Antibody recognition of a secondary thiamine-phosphate synthase enzyme

The target was a secondary thiamine-phosphate synthase enzyme from Lactobacillales.

Target sequence: MMKFEYKQLHVKSNGRRVTFTNITDEVKSFVKSTGIQNGICLVSSPHTTCSVIFDEFTHDKDWNDDELLQVDMVKILDKIVPREMTESDYLYPGPKHVAFLKQLNEADPSYDADPATILNADAHIRASIFGSSETVVIKDGELLIGTVGYLYFVDWDQNRVRTRNCNVALIGE

Starting heavy and light variable domains, each numbered sequentially: VH: QVQLVQSGAEVKKPGSSVKVSCKASGGTFSDDKLSWVRQAPGQGLEWMGGINLEHGRTNYAQKFQGRVTITADESTSTAYMELSSLRSEDTAVYYCARALDDQYYFYFWGQGTLVTVSS VL: DIQMTQSPSSLSASVGDRVTITCRASQSVYRYLNWYQQKPGKAPKLLIYAAKYLASGVPSRFSGSGSGTDFTLTISSLQPEDFATYYCQQDDDGPTTFGQGTKVEIK

Computed backbone of the complex, before any changes:
Amino acid sequence: MMKFEYKQLHVKSNGRRVTFTNITDEVKSFVKSTGIQNGICLVSSPHTTCSVIFDEFTHDKDWNDDELLQVDMVKILDKIVPREMTESDYLYPGPKHVAFLKQLNEADPSYDADPATILNADAHIRASIFGSSETVVIKDGELLIGTVGYLYFVDWDQNRVRTRNCNVALIGE
Amino acid sequence: QVQLVQSGAEVKKPGSSVKVSCKASGGTFSDDKLSWVRQAPGQGLEWMGGINLEHGRTNYAQKFQGRVTITADESTSTAYMELSSLRSEDTAVYYCARALDDQYYFYFWGQGTLVTVSS
Amino acid sequence: DIQMTQSPSSLSASVGDRVTITCRASQSVYRYLNWYQQKPGKAPKLLIYAAKYLASGVPSRFSGSGSGTDFTLTISSLQPEDFATYYCQQDDDGPTTFGQGTKVEIK
Repeated sequence: MMKFEYKQLHVKSNGRRVTFTNITDEVKSFVKSTGIQNGICLVSSPHTTCSVIFDEFTHDKDWNDDELLQVDMVKILDKIVPREMTESDYLYPGPKHVAFLKQLNEADPSYDADPATILNADAHIRASIFGSSETVVIKDGELLIGTVGYLYFVDWDQNRVRTRNCNVALIGE
Repeated sequence: QVQLVQSGAEVKKPGSSVKVSCKASGGTFSDDKLSWVRQAPGQGLEWMGGINLEHGRTNYAQKFQGRVTITADESTSTAYMELSSLRSEDTAVYYCARALDDQYYFYFWGQGTLVTVSS
Repeated sequence: DIQMTQSPSSLSASVGDRVTITCRASQSVYRYLNWYQQKPGKAPKLLIYAAKYLASGVPSRFSGSGSGTDFTLTISSLQPEDFATYYCQQDDDGPTTFGQGTKVEIK
């Protein structure tokens, strides 16, 4: 019998740097708890400034506890999709979009209208490049991620602390 | 309140080493980073390096790489800075300083430790 | 390392004057620029973080502005207790560095 199982993870960003959260063990535990043996695991972000990636775990870290490969990745991305430093660095968001964000804030204060939130074009572009989801095969009750594969939820919006939703859906039997 | 209390003044000869302590009280010792900043007489402030108190990982200014060692002992809530191969230009007041919430601006400062290097 | 250059190196001003100190970074530090006050024989005290936010307990006569490479600390009406040396500090990711300091003397 085909099952659909769902769990939402909560991931907190650090507010200074791009945040990579290793969610592999939480996803593995969820698969095991459902008893699904064969199927598909979808991990997705509902946030336009976040990604889900599949990457190697690096045992060596810098003093911020950031894995060295992640430090290298951000360094290279800073050359390709530079951090937004001023309102003139990118054409986004424009005056109509700013007005829309202000209306959202007025209707629901949980939608932030802070100028720092508006200066996040780099985060949107990085998220679009890497994508918002990963699909992993489940076989014989195991995620097929190999020996060195790990799942990371990535928050590209480095300027403030946020709690993000990460959706995990399993389909299988 | 977080307080940082440092060890007393020291007089050292060139070529020797010095180890300065910084005892933290109030707040949680292991949550943040602790840095060492020095100030030579009549001069400005110079960051030497720091330690992530949760995991013990360090970051050193290039100028001091190879001469400075920063450590911490959670059981005594004490951080240490050791500077080797001392020279007369290492004469300075050495401060420990601490930020909050994964930040690098220094909200808490020790009282300073004068280290004098003379023959 | 990112070089921080303060201007002027010293200044003299009267109680009530508006005082402006500048800090220039050798490369962009975004808004990760902090200001400290240090009185003789004392540890530095944080005044401003992230270019413009007042630290707890700092009087409103202190303000900060700027982003990228050019930053300013302003004291709107100088008081006798503001005699001190002021330092900027960049704290973008990487080794943090300080400006050389600006000594404010009261006439």

All structures and outcomes described here were predicted by a model, and none came from experiment.

With heavy D31K and light G94D, predicted binding improved, and the variant became the incumbent. Heavy position 31, in CDR-H1, made no lasting contact before or after. Light Asp94, in CDR-L3, grazed the target's Trp63, which the glycine had not, while heavy Gln103 lost a hydrogen bond to target Arg16. These contacts did not explain the gain, and neither edit could be credited alone.

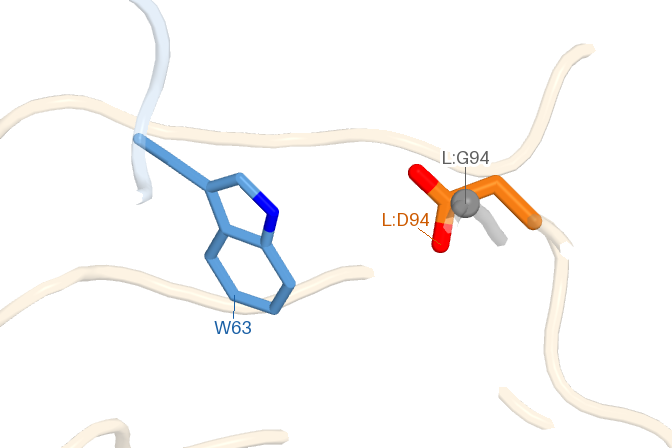
Light G94D beside target Trp63, with the old side chain gray, the new one orange and target residues blue. Only one of the repeated predictions is pictured each time, with dashes for its possible hydrogen bonds; a bond that most other predictions lack is treated as absent in the text.

For heavy R57S and heavy Y104W, the model indicated impaired binding. In CDR-H2, Arg57 had formed a salt bridge with target Asp65; serine gave this up, although it bonded to the backbone of Lys61 and lay against Asp62 and Trp63. In CDR-H3, tryptophan stayed against target Arg16 but lost the tyrosine's contact with Trp63 and hydrogen bond to Asn64. Heavy Asp102 also lost its salt bridge to target Arg17. Either edit could have been responsible.

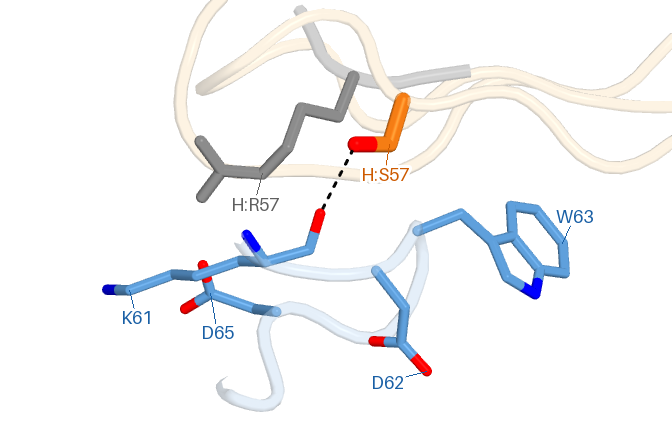
Heavy R57S with target Lys61, Asp62, Trp63 and Asp65.

Predicted affinity with light Y32R and light K52E fell below that of the incumbent. In CDR-L1, Tyr32 had rested against target Arg16. Arginine kept that contact and bonded to the backbone of target Gly15 and Gln158, but brought positive charge close to Arg16 and Arg83, where repulsion may have outweighed the new bonds. The CDR-L2 edit, whose share was unknown, removed a faint contact with target Asp114.

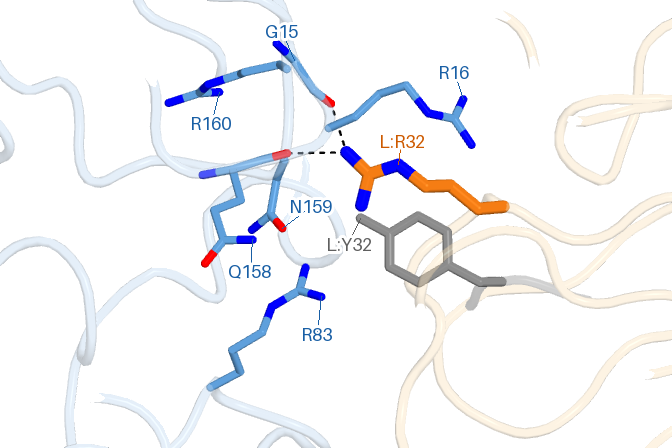
Light Y32R with target Gly15, Arg16, Arg83, Gln158, Asn159 and Arg160.

With light D91Y, modelled binding weakened. Asp91, in CDR-L3, had held target Arg16 through both a salt bridge and a backbone hydrogen bond. Tyrosine made no stable contact, the antibody shifted on the target, and heavy Tyr104 also parted from Arg16. The carboxylate appeared to help fix the antibody's position.

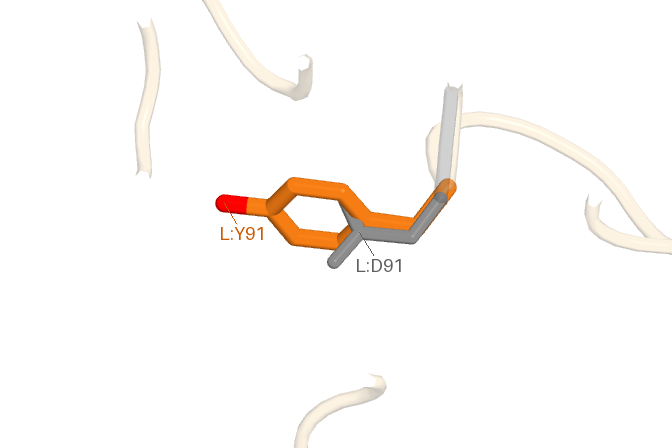
Light D91Y, with the old binder laid onto the new pose and no target residue near enough to draw.

The model's output for heavy R57I together with light D91Y was severely impaired binding. This time light Tyr91 lay against target Arg16 and retained the backbone bond, but could not supply the salt bridge. Heavy Ile57 touched only target Trp63, losing the arginine's contacts with Lys61 and Asp65. The loss exceeded that from D91Y alone, suggesting that a short, branched side chain served position 57 poorly.

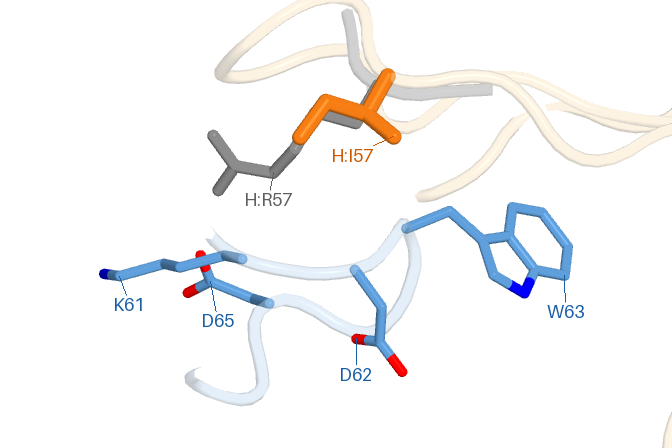
Heavy R57I with target Lys61, Asp62, Trp63 and Asp65.

Heavy R57Y raised predicted affinity above the incumbent's and was carried forward. Tyrosine gave up the salt bridge to target Asp65 but lay along Lys61, Asp62 and Trp63. Heavy His55 now hydrogen-bonded to Asp65, heavy Asn52 settled against Trp63, and heavy Gln103 against Arg16. The salt bridge was evidently dispensable. A broad aromatic ring probably suited this target loop, and it also removed a positive charge from beside Lys61.

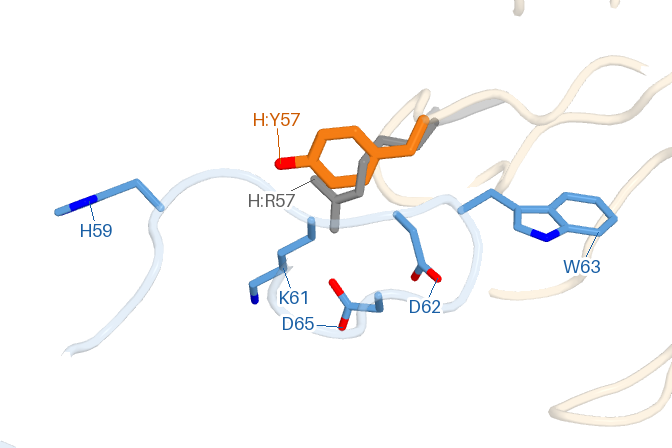
Heavy R57Y with target His59, Lys61, Asp62, Trp63 and Asp65.

With heavy Y104K, computed binding weakened. In the incumbent, Tyr104 touched target Arg16, Trp63 and Asn64 and hydrogen-bonded to Arg17 and Asn64, linking two target loops. Lysine kept none of this and placed a like charge near Arg16. A hydrogen bond gained between light Asp94 and target Trp63 did not appear to compensate.

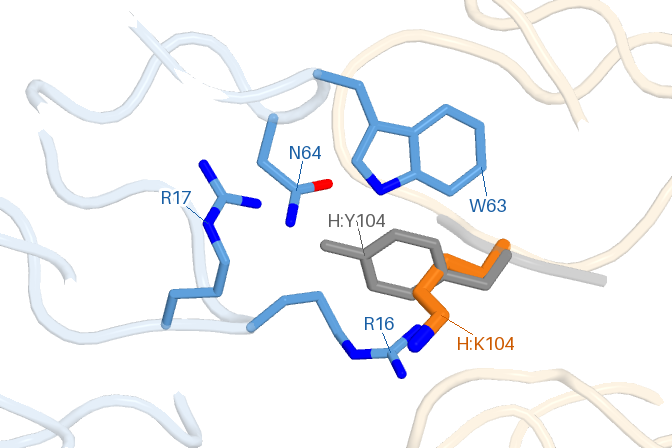
Heavy Y104K with target Arg16, Arg17, Trp63 and Asn64.

For light S28R and light Y32L, both in CDR-L1, the model returned greatly impaired binding. Arg28 kept the serine's contact with target Met85, reached Ala116 and Leu119, and bonded to the Ala116 backbone. Leu32 remained against target Arg16 but lacked the hydrogen bond that Tyr32 made to Asn159 in this incumbent. That missing bond was a plausible cause, although the pairing left the cost of each edit open.

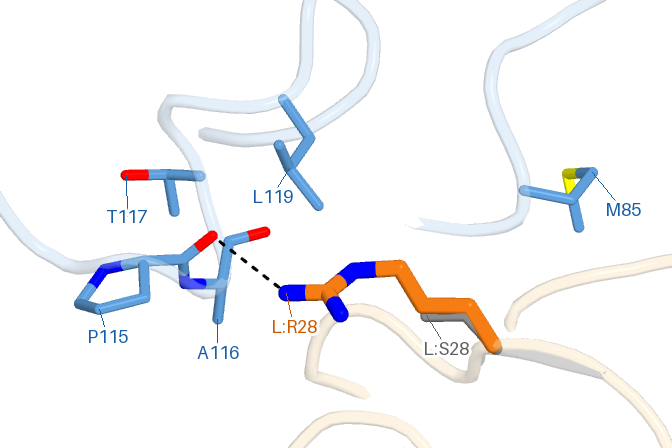
Light S28R with target Met85, Pro115, Ala116, Thr117 and Leu119, the old binder laid onto the new pose.

Predicted affinity with heavy H55R and heavy Y104I dropped far below the incumbent's. In CDR-H2, Arg55 exchanged the histidine's hydrogen bond to target Asp65 for a salt bridge. Ile104 retained only the contact with target Trp63, losing Arg16, Arg17 and Asn64, and light Tyr32 lost its bond to Asn159. A side chain with neither ring nor hydroxyl seemed unable to span the two loops, though H55R may also have contributed.

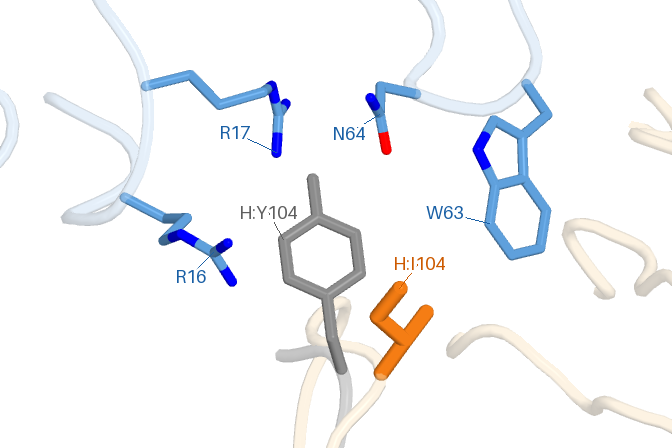
Heavy Y104I with target Arg16, Arg17, Trp63 and Asn64.

With heavy D102G and light Y30H, modelled binding weakened sharply. Glycine in CDR-H3 removed Asp102's salt bridge to target Arg17 and its contact with Asn14. In CDR-L1, Tyr30 had lain against target Met85, Leu119 and Asn159; histidine instead hydrogen-bonded to Arg83 and Asn159, leaving the two hydrophobic residues. Both a charge pair and nonpolar packing were lost, and their effects could not be separated.

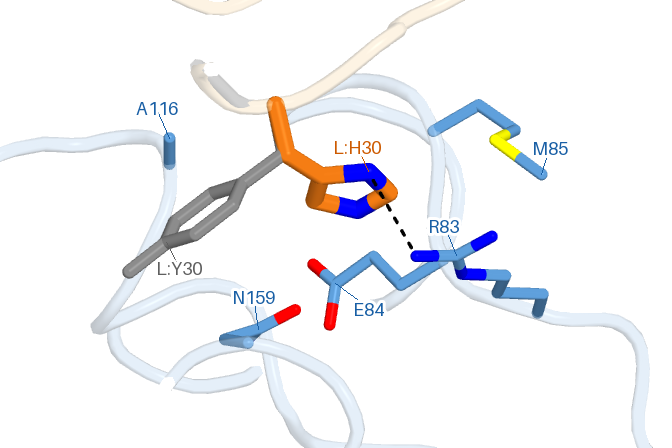
Light Y30H with target Arg83, Glu84, Met85, Ala116 and Asn159, the old binder laid onto the new pose.

The model indicated impaired binding for heavy Y57R with heavy Y104K. The restored Arg57 recovered its salt bridge to target Asp65, but sat near the like-charged Lys61 and lacked the tyrosine's contact with Asp62. Lys104 only brushed target Arg16. The result agreed with the earlier single edits, which had favored tyrosine at both positions.

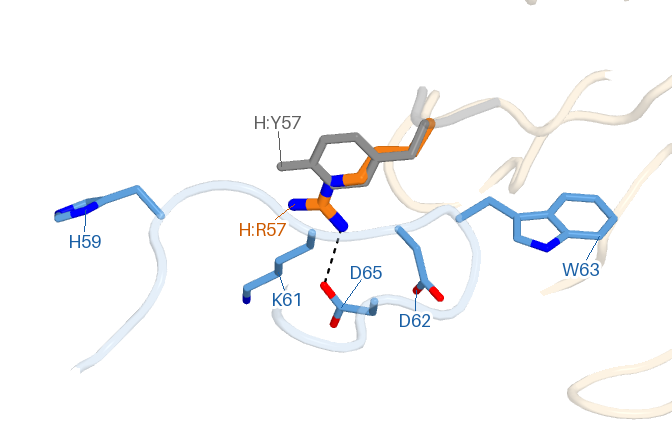
Heavy Y57R with target His59, Lys61, Asp62, Trp63 and Asp65.

Heavy Q103D left predicted affinity far below that of the incumbent. Gln103, in CDR-H3, had lain against target Arg16 and hydrogen-bonded to it. Aspartate might have been expected to attract the arginine, yet hardly reached it. Being one carbon shorter, it probably could not reproduce the geometry, and opposite charge alone was no substitute.

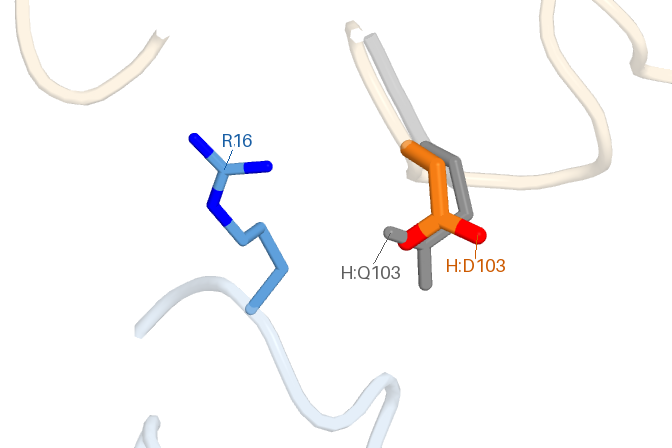
Heavy Q103D with target Arg16.

With light Y30R, computed binding weakened greatly. Arginine hydrogen-bonded to target Asn159 and to the backbone of Arg16 and Gln158, but abandoned Met85 and Leu119 and approached the positive Arg83. Heavy Gln103 also lost its packing against target Arg16. As with histidine at this position, added polar bonds seemed a poor exchange for the tyrosine's cover of a hydrophobic patch.

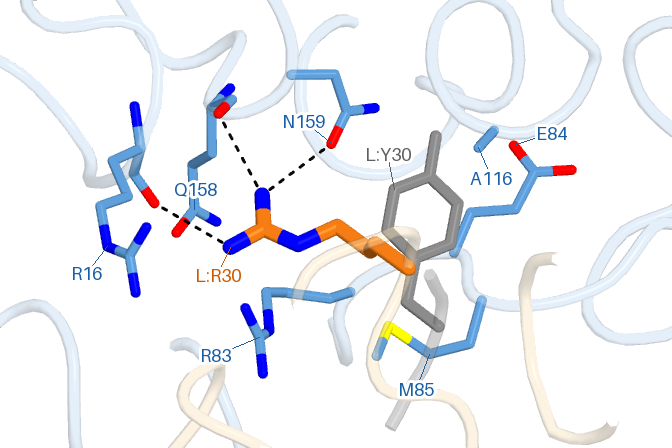
Light Y30R with target Arg16, Arg83, Glu84, Met85, Ala116, Gln158 and Asn159.

For heavy E54K, the model's output was impaired binding. Glu54, in CDR-H2, had no persistent contact in the incumbent, whereas lysine formed a salt bridge with target Asp65. However, heavy Lys33 came away from target Asn64, and heavy Tyr104 from Trp63. The new charge pair may have been gained at the expense of fit along the rest of that loop.

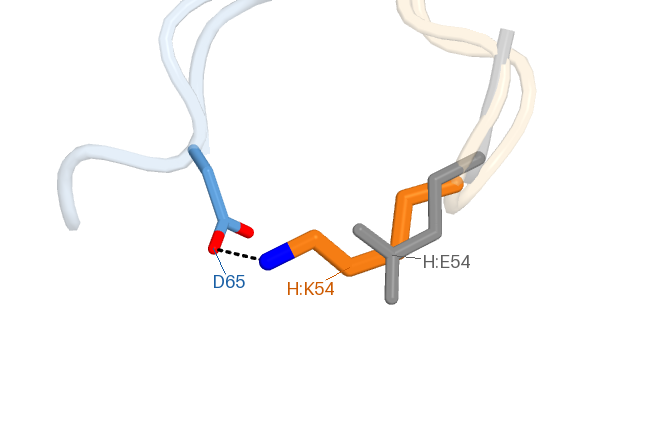
Heavy E54K with target Asp65.

Predicted affinity with light Y32F was much diminished relative to the incumbent. Phenylalanine kept the ring against target Arg16 but, lacking the hydroxyl, lost the hydrogen bond to Asn159. No other contact change was seen, which pointed to the hydroxyl as important and offered a likely explanation for at least part of the loss in the leucine variant.

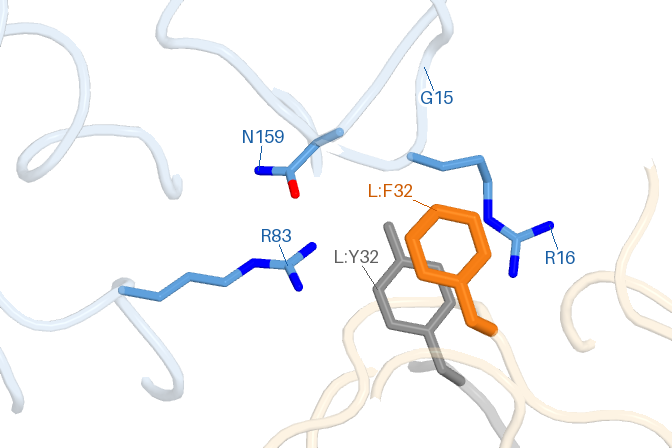
Light Y32F with target Gly15, Arg16, Arg83 and Asn159.

The best design overall carried heavy D31K, heavy R57Y and light G94D. It was predicted to bind far better than the starting antibody, with moderate confidence in the modelled interface.

Final sequences: VH: QVQLVQSGAEVKKPGSSVKVSCKASGGTFSKDKLSWVRQAPGQGLEWMGGINLEHGYTNYAQKFQGRVTITADESTSTAYMELSSLRSEDTAVYYCARALDDQYYFYFWGQGTLVTVSS VL: DIQMTQSPSSLSASVGDRVTITCRASQSVYRYLNWYQQKPGKAPKLLIYAAKYLASGVPSRFSGSGSGTDFTLTISSLQPEDFATYYCQQDDDDPTTFGQGTKVEIK

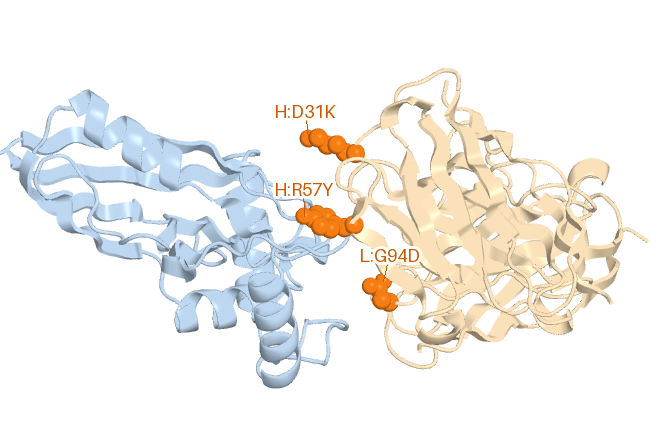
The whole final complex, with the target pale blue, the binder pale orange and side chains that differ from the start as orange spheres.

The predictions favored a binder that surrounded target Arg16 with an aspartate at light 91, a glutamine at heavy 103, and tyrosines at light 32 and heavy 104. Those tyrosines also supplied hydrogen bonds, the first to target Asn159 and the second to Arg17 and Asn64. Two further tyrosines were preferred, at heavy 57 along target Lys61 to Trp63, and at light 30 over target Met85 and Leu119. Aspartates at heavy 102 and light 92 paired with target Arg17 and Arg83, though neither was tested alone.

The predictions disfavored positive side chains near the target's arginines, replacement of any of these four tyrosines, and shortening of heavy Gln103 to aspartate. Salt bridges to target Asp65 brought no evident benefit from heavy 54, 55 or 57. Across the variants, close aromatic packing with well-placed hydrogen bonds appeared to count for more than additional polar contacts.